Q: The target is the Glr2124 protein from Gloeobacter.

Target sequence: MGKHADGGAMSELREQLQQMVDEAQWPDLTIHALNGRVIMVSRALKLVEVGEALVGDDTARFTVWLERGMLYKPTEAEIHERNRTAHRYEALIVRPFVLVHDHGLESAVL

Starting minibinder: NKRKELIEKLLAIRKNLLKAVEGNDEEALEKALSYVKSKKLRKKVKKIFKEGKEMHKEDPSFSAPRIAKMVLIEIVNFERENQ

A: All structures and outcomes here are computed predictions, with no experimental check behind them.

Q: The first design is L11N+P65E+K69L. On binder helix 1, L11 grazes target T59 and T63. On helix 4, P65 rests on target D57, while K69 lies against L54 and F62 and hydrogen-bonds to T59. What happens?

A: The modelled interface improves greatly, making this the current lead. L69 sits on target T59 and F62, E65 touches T59 and the like-charged D57, and N11 stays peripheral. Leucine may suit the greasy surface around F62 better than lysine, though no single edit can take the credit.

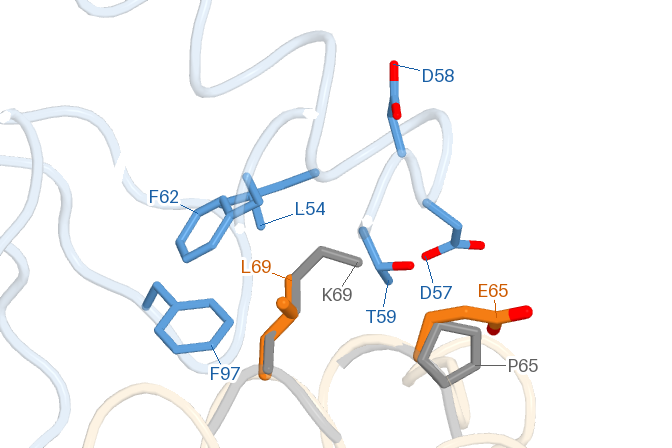
K69L and P65E near target L54, D57, T59 and F62, with old side chains gray, new ones orange and target residues blue. The close-ups each come from a single predicted structure, whose polar contacts are dashed; the text follows the consensus of the predictions, so the two can differ.

Q: What about R3K+N11K? In helix 1, R3 forms a salt bridge with target E67, and N11 only brushes T63.

A: It comes out behind in the prediction. K3 still touches target E67 but loses the salt bridge, and K11 finds no steady partner. Arginine's longer reach and broad charged tip may pair better with that glutamate.

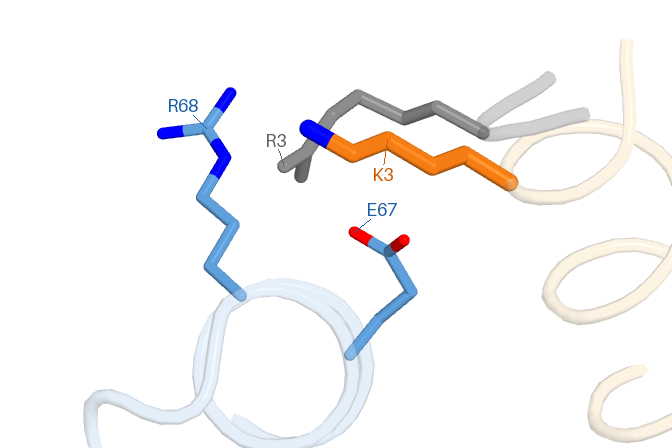
R3K beside target E67 and R68.

Q: Binder I7 contacts target T63, V64 and E67, and L10, a turn along, contacts T63 and E67. How does I7Y+L10N fare?

A: Predicted binding is about unchanged, so the current lead stays. Y7 keeps target V64 and E67, while N10 hardly reaches the surface. New contacts from binder V76 and R80 to target L66 may offset the losses.

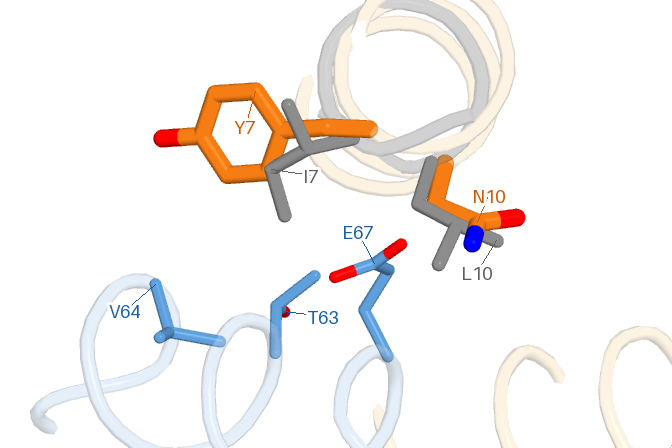
I7Y and L10N facing target T63, V64 and E67.

Q: In helix 4, M70 lies against target P96 and F97. What does M70Q do?

A: It is predicted to diminish binding. Q70 reaches the same two residues, but binder I7 and L10 lose some packing. A polar amide is probably a poorer match than methionine for these nonpolar rings.

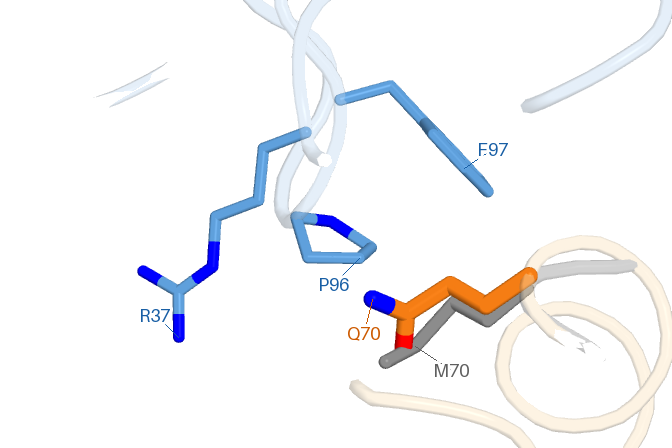
M70Q beside target R37, P96 and F97.

Q: Further along that helix, E74 makes a salt bridge with target K73. And with E74D?

A: The modelled interface deteriorates. D74 keeps the bridge, so lost charge pairing is no explanation. Binder I7 loses target V64 and binder R14 loses its hydrogen bond to T63, suggesting that the shorter side chain may shift how the binder sits.

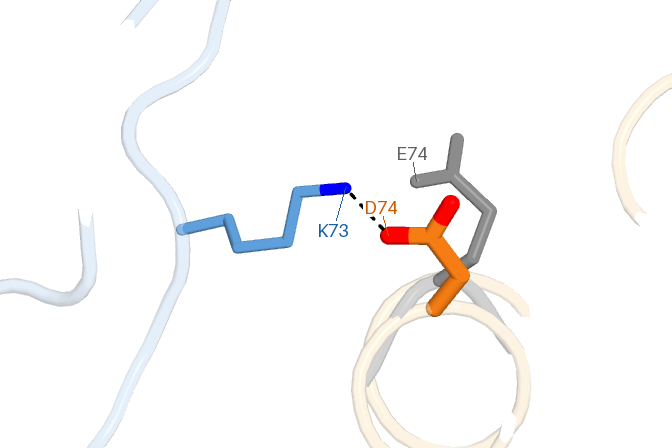
E74D opposite target K73.

Q: Next is E65D+M70H. Binder E65 touches target D57 and T59, and M70 covers target P96 and F97.

A: This falls far behind in the prediction. D65 keeps both neighbours, including the like-charged D57, whereas H70 holds only F97, and helix 1 loses packing. A polar replacement for methionine may again be costly, although aspartate could add to the damage.

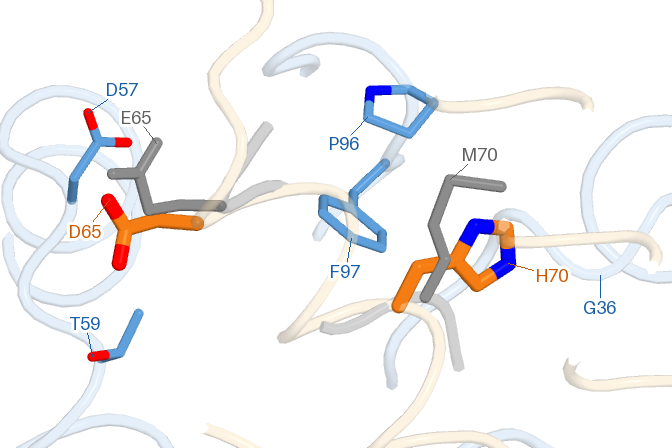
E65D and M70H near target D57, T59, P96 and F97.

Q: What of I7L+S61E? Binder I7 meets target T63, V64 and E67, and S61, in the loop before helix 4, skims target R95.

A: The pair is predicted to boost binding and becomes the current lead. L7 keeps all three contacts, and E61 forms a salt bridge with target R95. That added charge pair is a plausible cause, but leucine's different shape may also contribute.

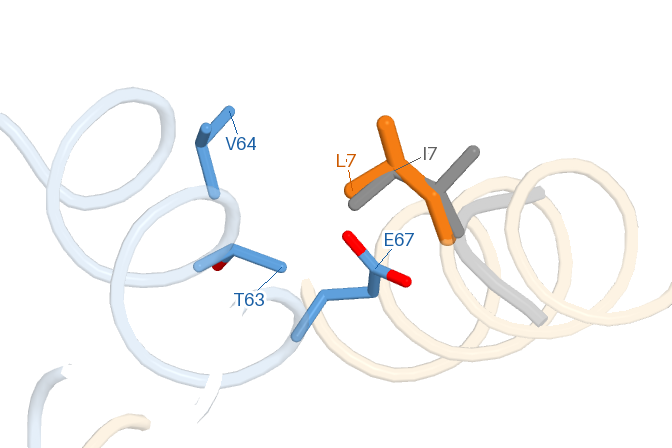
I7L against target T63, V64 and E67.

Q: Now L6G+L69F+N77Q. Binder L6 touches target E67, L69 touches T59, F62 and F97, and N77 hydrogen-bonds to the backbone of target K73.

A: The prediction is roughly level, and the edits are not kept. F69 contacts target L54, F62 and F97, Q77 preserves the backbone bond, and G6 nearly loses E67. Binder R66 and M70 both slip off target P96, so gains and losses may cancel.

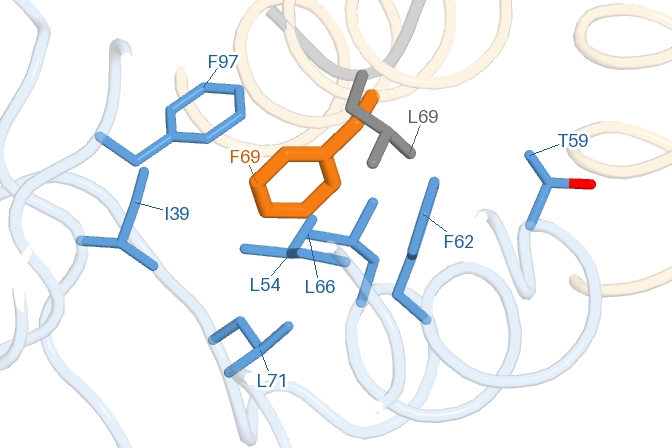
L69F among target L54, T59, F62 and F97.

Q: The binder's loop residue F62 rests on target P96. What comes of F62V?

A: The modelled interface improves, and this is now the current lead. V62 contacts both target R95 and P96, and binder R80 gains a hydrogen bond to the backbone of E67. The smaller side chain probably fits more snugly against this target loop.

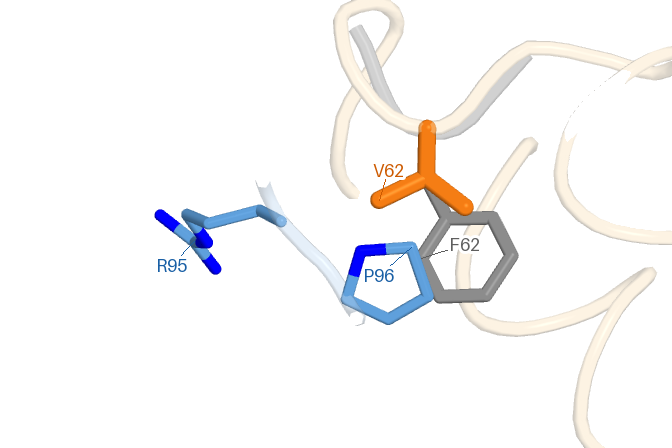
F62V beside target R95 and P96.

Q: How about L6K+L69Q? Binder L6 lies on target E67, and L69 on target T59 and F62.

A: It is predicted to diminish binding. K6 still touches E67, and Q69 keeps both partners while adding a hydrogen bond to the T59 backbone. However, binder R80 loses its bonds to the backbone of target L66 and E67. That loss, or the cost of burying an amide, may outweigh the new bond.

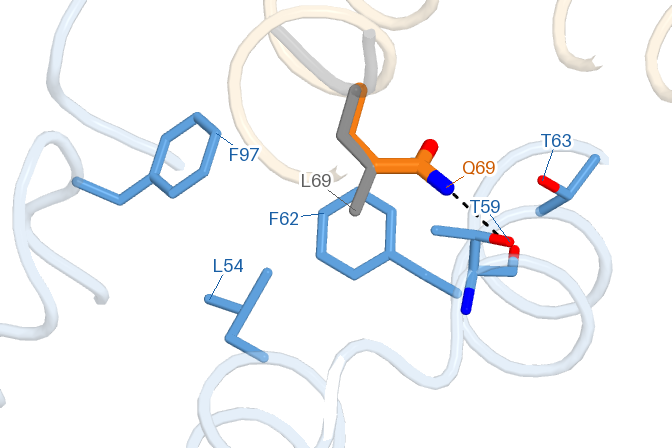
L69Q near target T59, F62 and T63.

Q: Binder V62 sits against target R95 and P96, and E74 pairs with target K73. What does V62R+E74M give?

A: The modelled interface deteriorates sharply, and the binder can no longer be placed reliably, so there are no contacts to read. Arginine might crowd or repel target R95, and methionine cannot form a salt bridge with K73, but both explanations are conjecture.

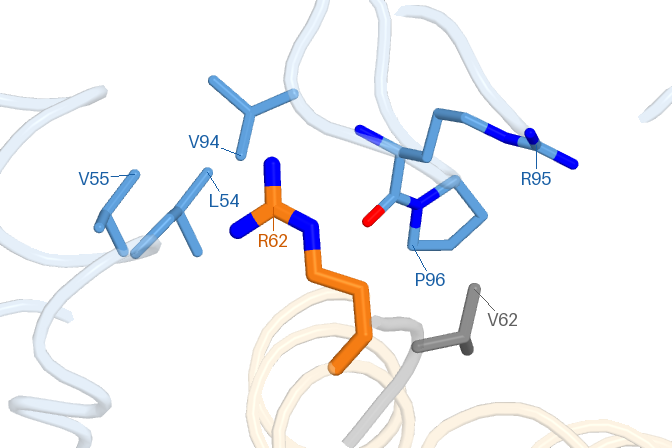
V62R laid onto the earlier design's pose, near target V94, R95 and P96.

Q: L69Q+L72Q+E74Y lies entirely in helix 4. L69 contacts target T59 and F62, L72 contacts T63 and L66, and E74 bridges to K73. How does it compare?

A: It about ties in the prediction, leaving the current lead in place. Q69 and Q72 keep those contacts, Q72 adds a hydrogen bond to target T63, and Y74 scarcely reaches K73. The new bond and extra packing by binder L18 and I73 may make up for the missing salt bridge.

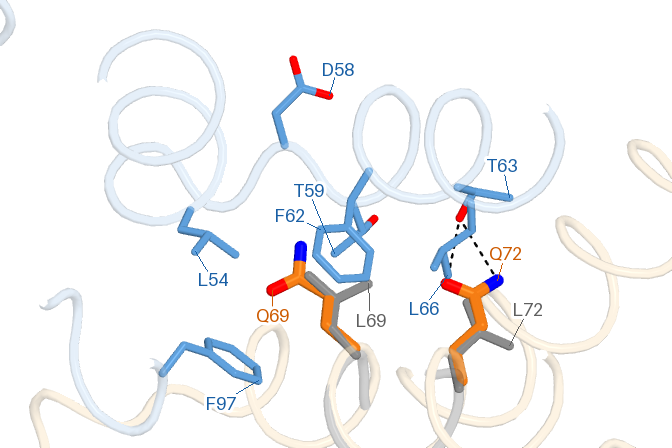
L69Q and L72Q facing target T59, F62, T63 and L66.

Q: And L6K+M55L? Binder L6 touches target E67, while M55, in helix 3, touches target R37 and P96.

A: This comes out ahead in the prediction and becomes the current lead. K6 stays on E67, L55 keeps R37, and binder R80 trades its backbone bonds for contact with target Y72. Lysine may suit the acidic E67, but no salt bridge appears, and the contacts do not clearly explain the gain.

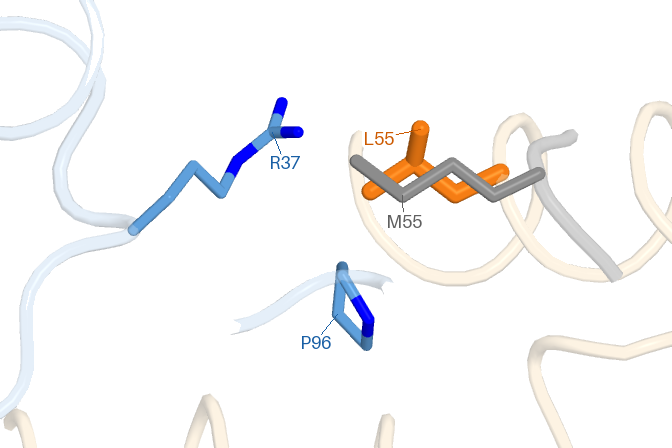
M55L beside target R37 and P96.

Q: Binder E65 sits by target D57 and T59, and I73 contacts target I39, F62, L66 and F97. What happens with E65Q+I73T?

A: It is predicted to boost binding, and both edits join the current lead. Q65 keeps its contacts without placing a negative charge beside D57. The smaller T73 touches target L66 and K73, giving up much of the hydrophobic packing. Relief of repulsion may drive the gain, though the edits are not tested separately.

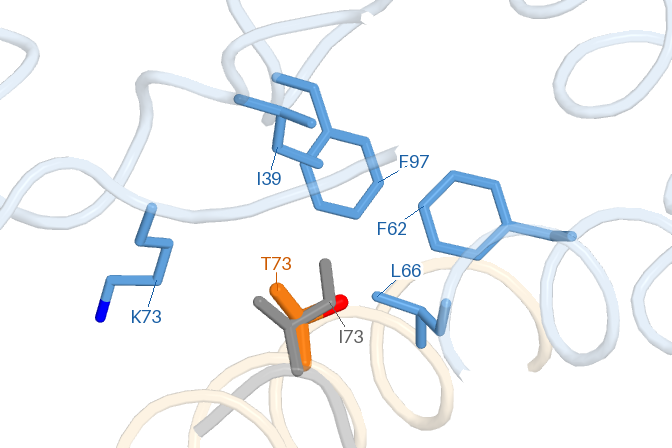
I73T among target I39, F62, L66, K73 and F97.

Q: Next is R14Y+E61K. In helix 1, R14 hydrogen-bonds to target T59 and T63, and in the loop E61 pairs with target R95.

A: It comes out behind in the prediction. Y14 rests on T59 without either hydrogen bond, and K61 has no lasting contact. Both edits remove polar interactions, and a positive charge near target R95 is probably unwelcome.

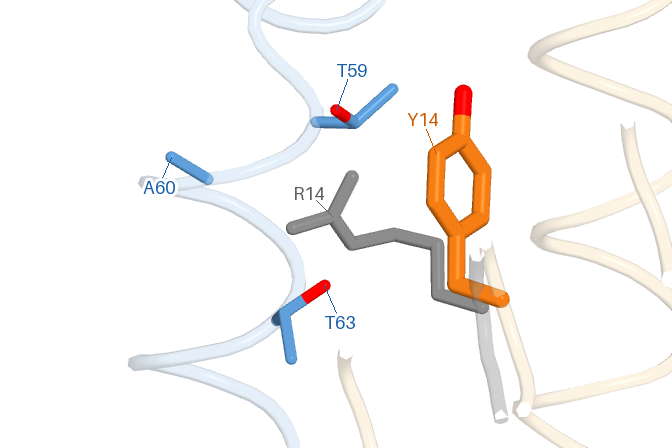
R14Y near target T59, A60 and T63.

Q: What about D59W+Q65T+R66H? The binder's loop residue D59 bridges to target R95, and Q65 touches D57 and T59. Binder R66 bonds to the backbones of target L54 and R95 while lying against L54, P96 and F97.

A: The modelled interface deteriorates. W59 touches R95 without a salt bridge, T65 keeps its neighbours, and H66 retains the backbone bond to L54 but loses the one to R95. Binder S63 also loses its bond to target D57. The thinner polar network is the likely cost.

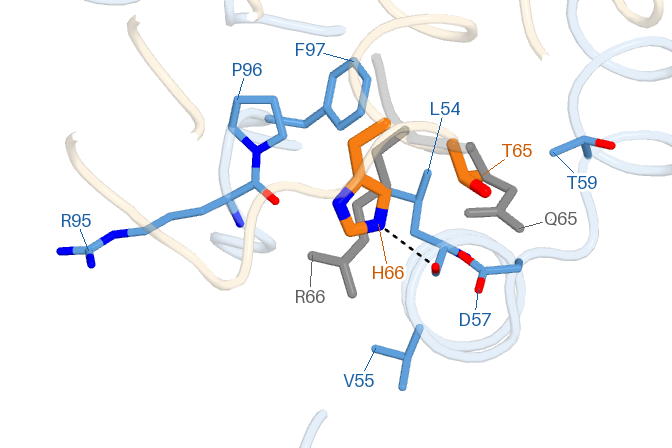
R66H and Q65T near target L54, D57, T59, R95, P96 and F97.

Q: Binder L55 now only brushes target R37 and P96, and T73 contacts target L66 and K73. How does L55A+T73D do?

A: It is predicted to diminish binding. A55 has no steady contact, while D73 keeps both partners and even adds a salt bridge with K73. The penalty for placing a carboxylate against target L66 may exceed that benefit, or trimming L55 may be responsible.

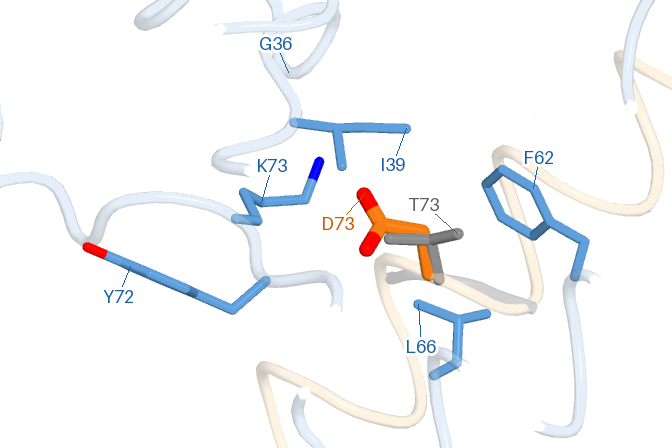
T73D near target F62, L66, Y72 and K73.

Q: Which design is best overall?

A: The one carrying L6K+I7L+L11N+M55L+S61E+F62V+P65Q+K69L+I73T. It comes out far ahead of the start in the prediction, with a confidently modelled interface.

Its sequence: NKRKEKLEKLNAIRKNLLKAVEGNDEEALEKALSYVKSKKLRKKVKKIFKEGKELHKEDPEVSAQRIALMVLTEIVNFERENQ

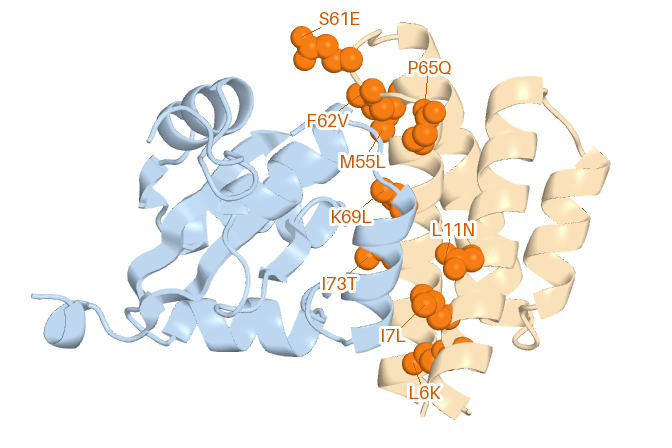
The whole final complex, with the target pale blue, the binder pale orange and side chains that differ from the start as orange spheres.

Q: What does this target want from a binder?

A: On helix 1, the predictions favor arginine at 3 to pair with target E67, leucines at 7 and 10 against T63 and E67, and arginine at 14 to bond with T59 and T63. In the binder's loop, they favor acids at 59 and 61 around target R95, and compact valine over phenylalanine at 62.

On helix 4, they favor neutral glutamine at 65 beside target D57, arginine at 66 for backbone hydrogen bonds, and nonpolar side chains at 69 and 70 over target F62, P96 and F97. Binder T73, E74 and N77 gather around target K73. Many of these preferences rest on combined edits, and the ties suggest that positions 7, 10, 69, 72 and 74 tolerate alternatives in some combinations.

The clearest things to avoid, from single edits, are glutamine at 70 and aspartate at 74. Combined edits also argue against positive charges at 61 or 62 and, less firmly, an acid at 73. An extra hydrogen bond or salt bridge does not by itself ensure better predicted binding.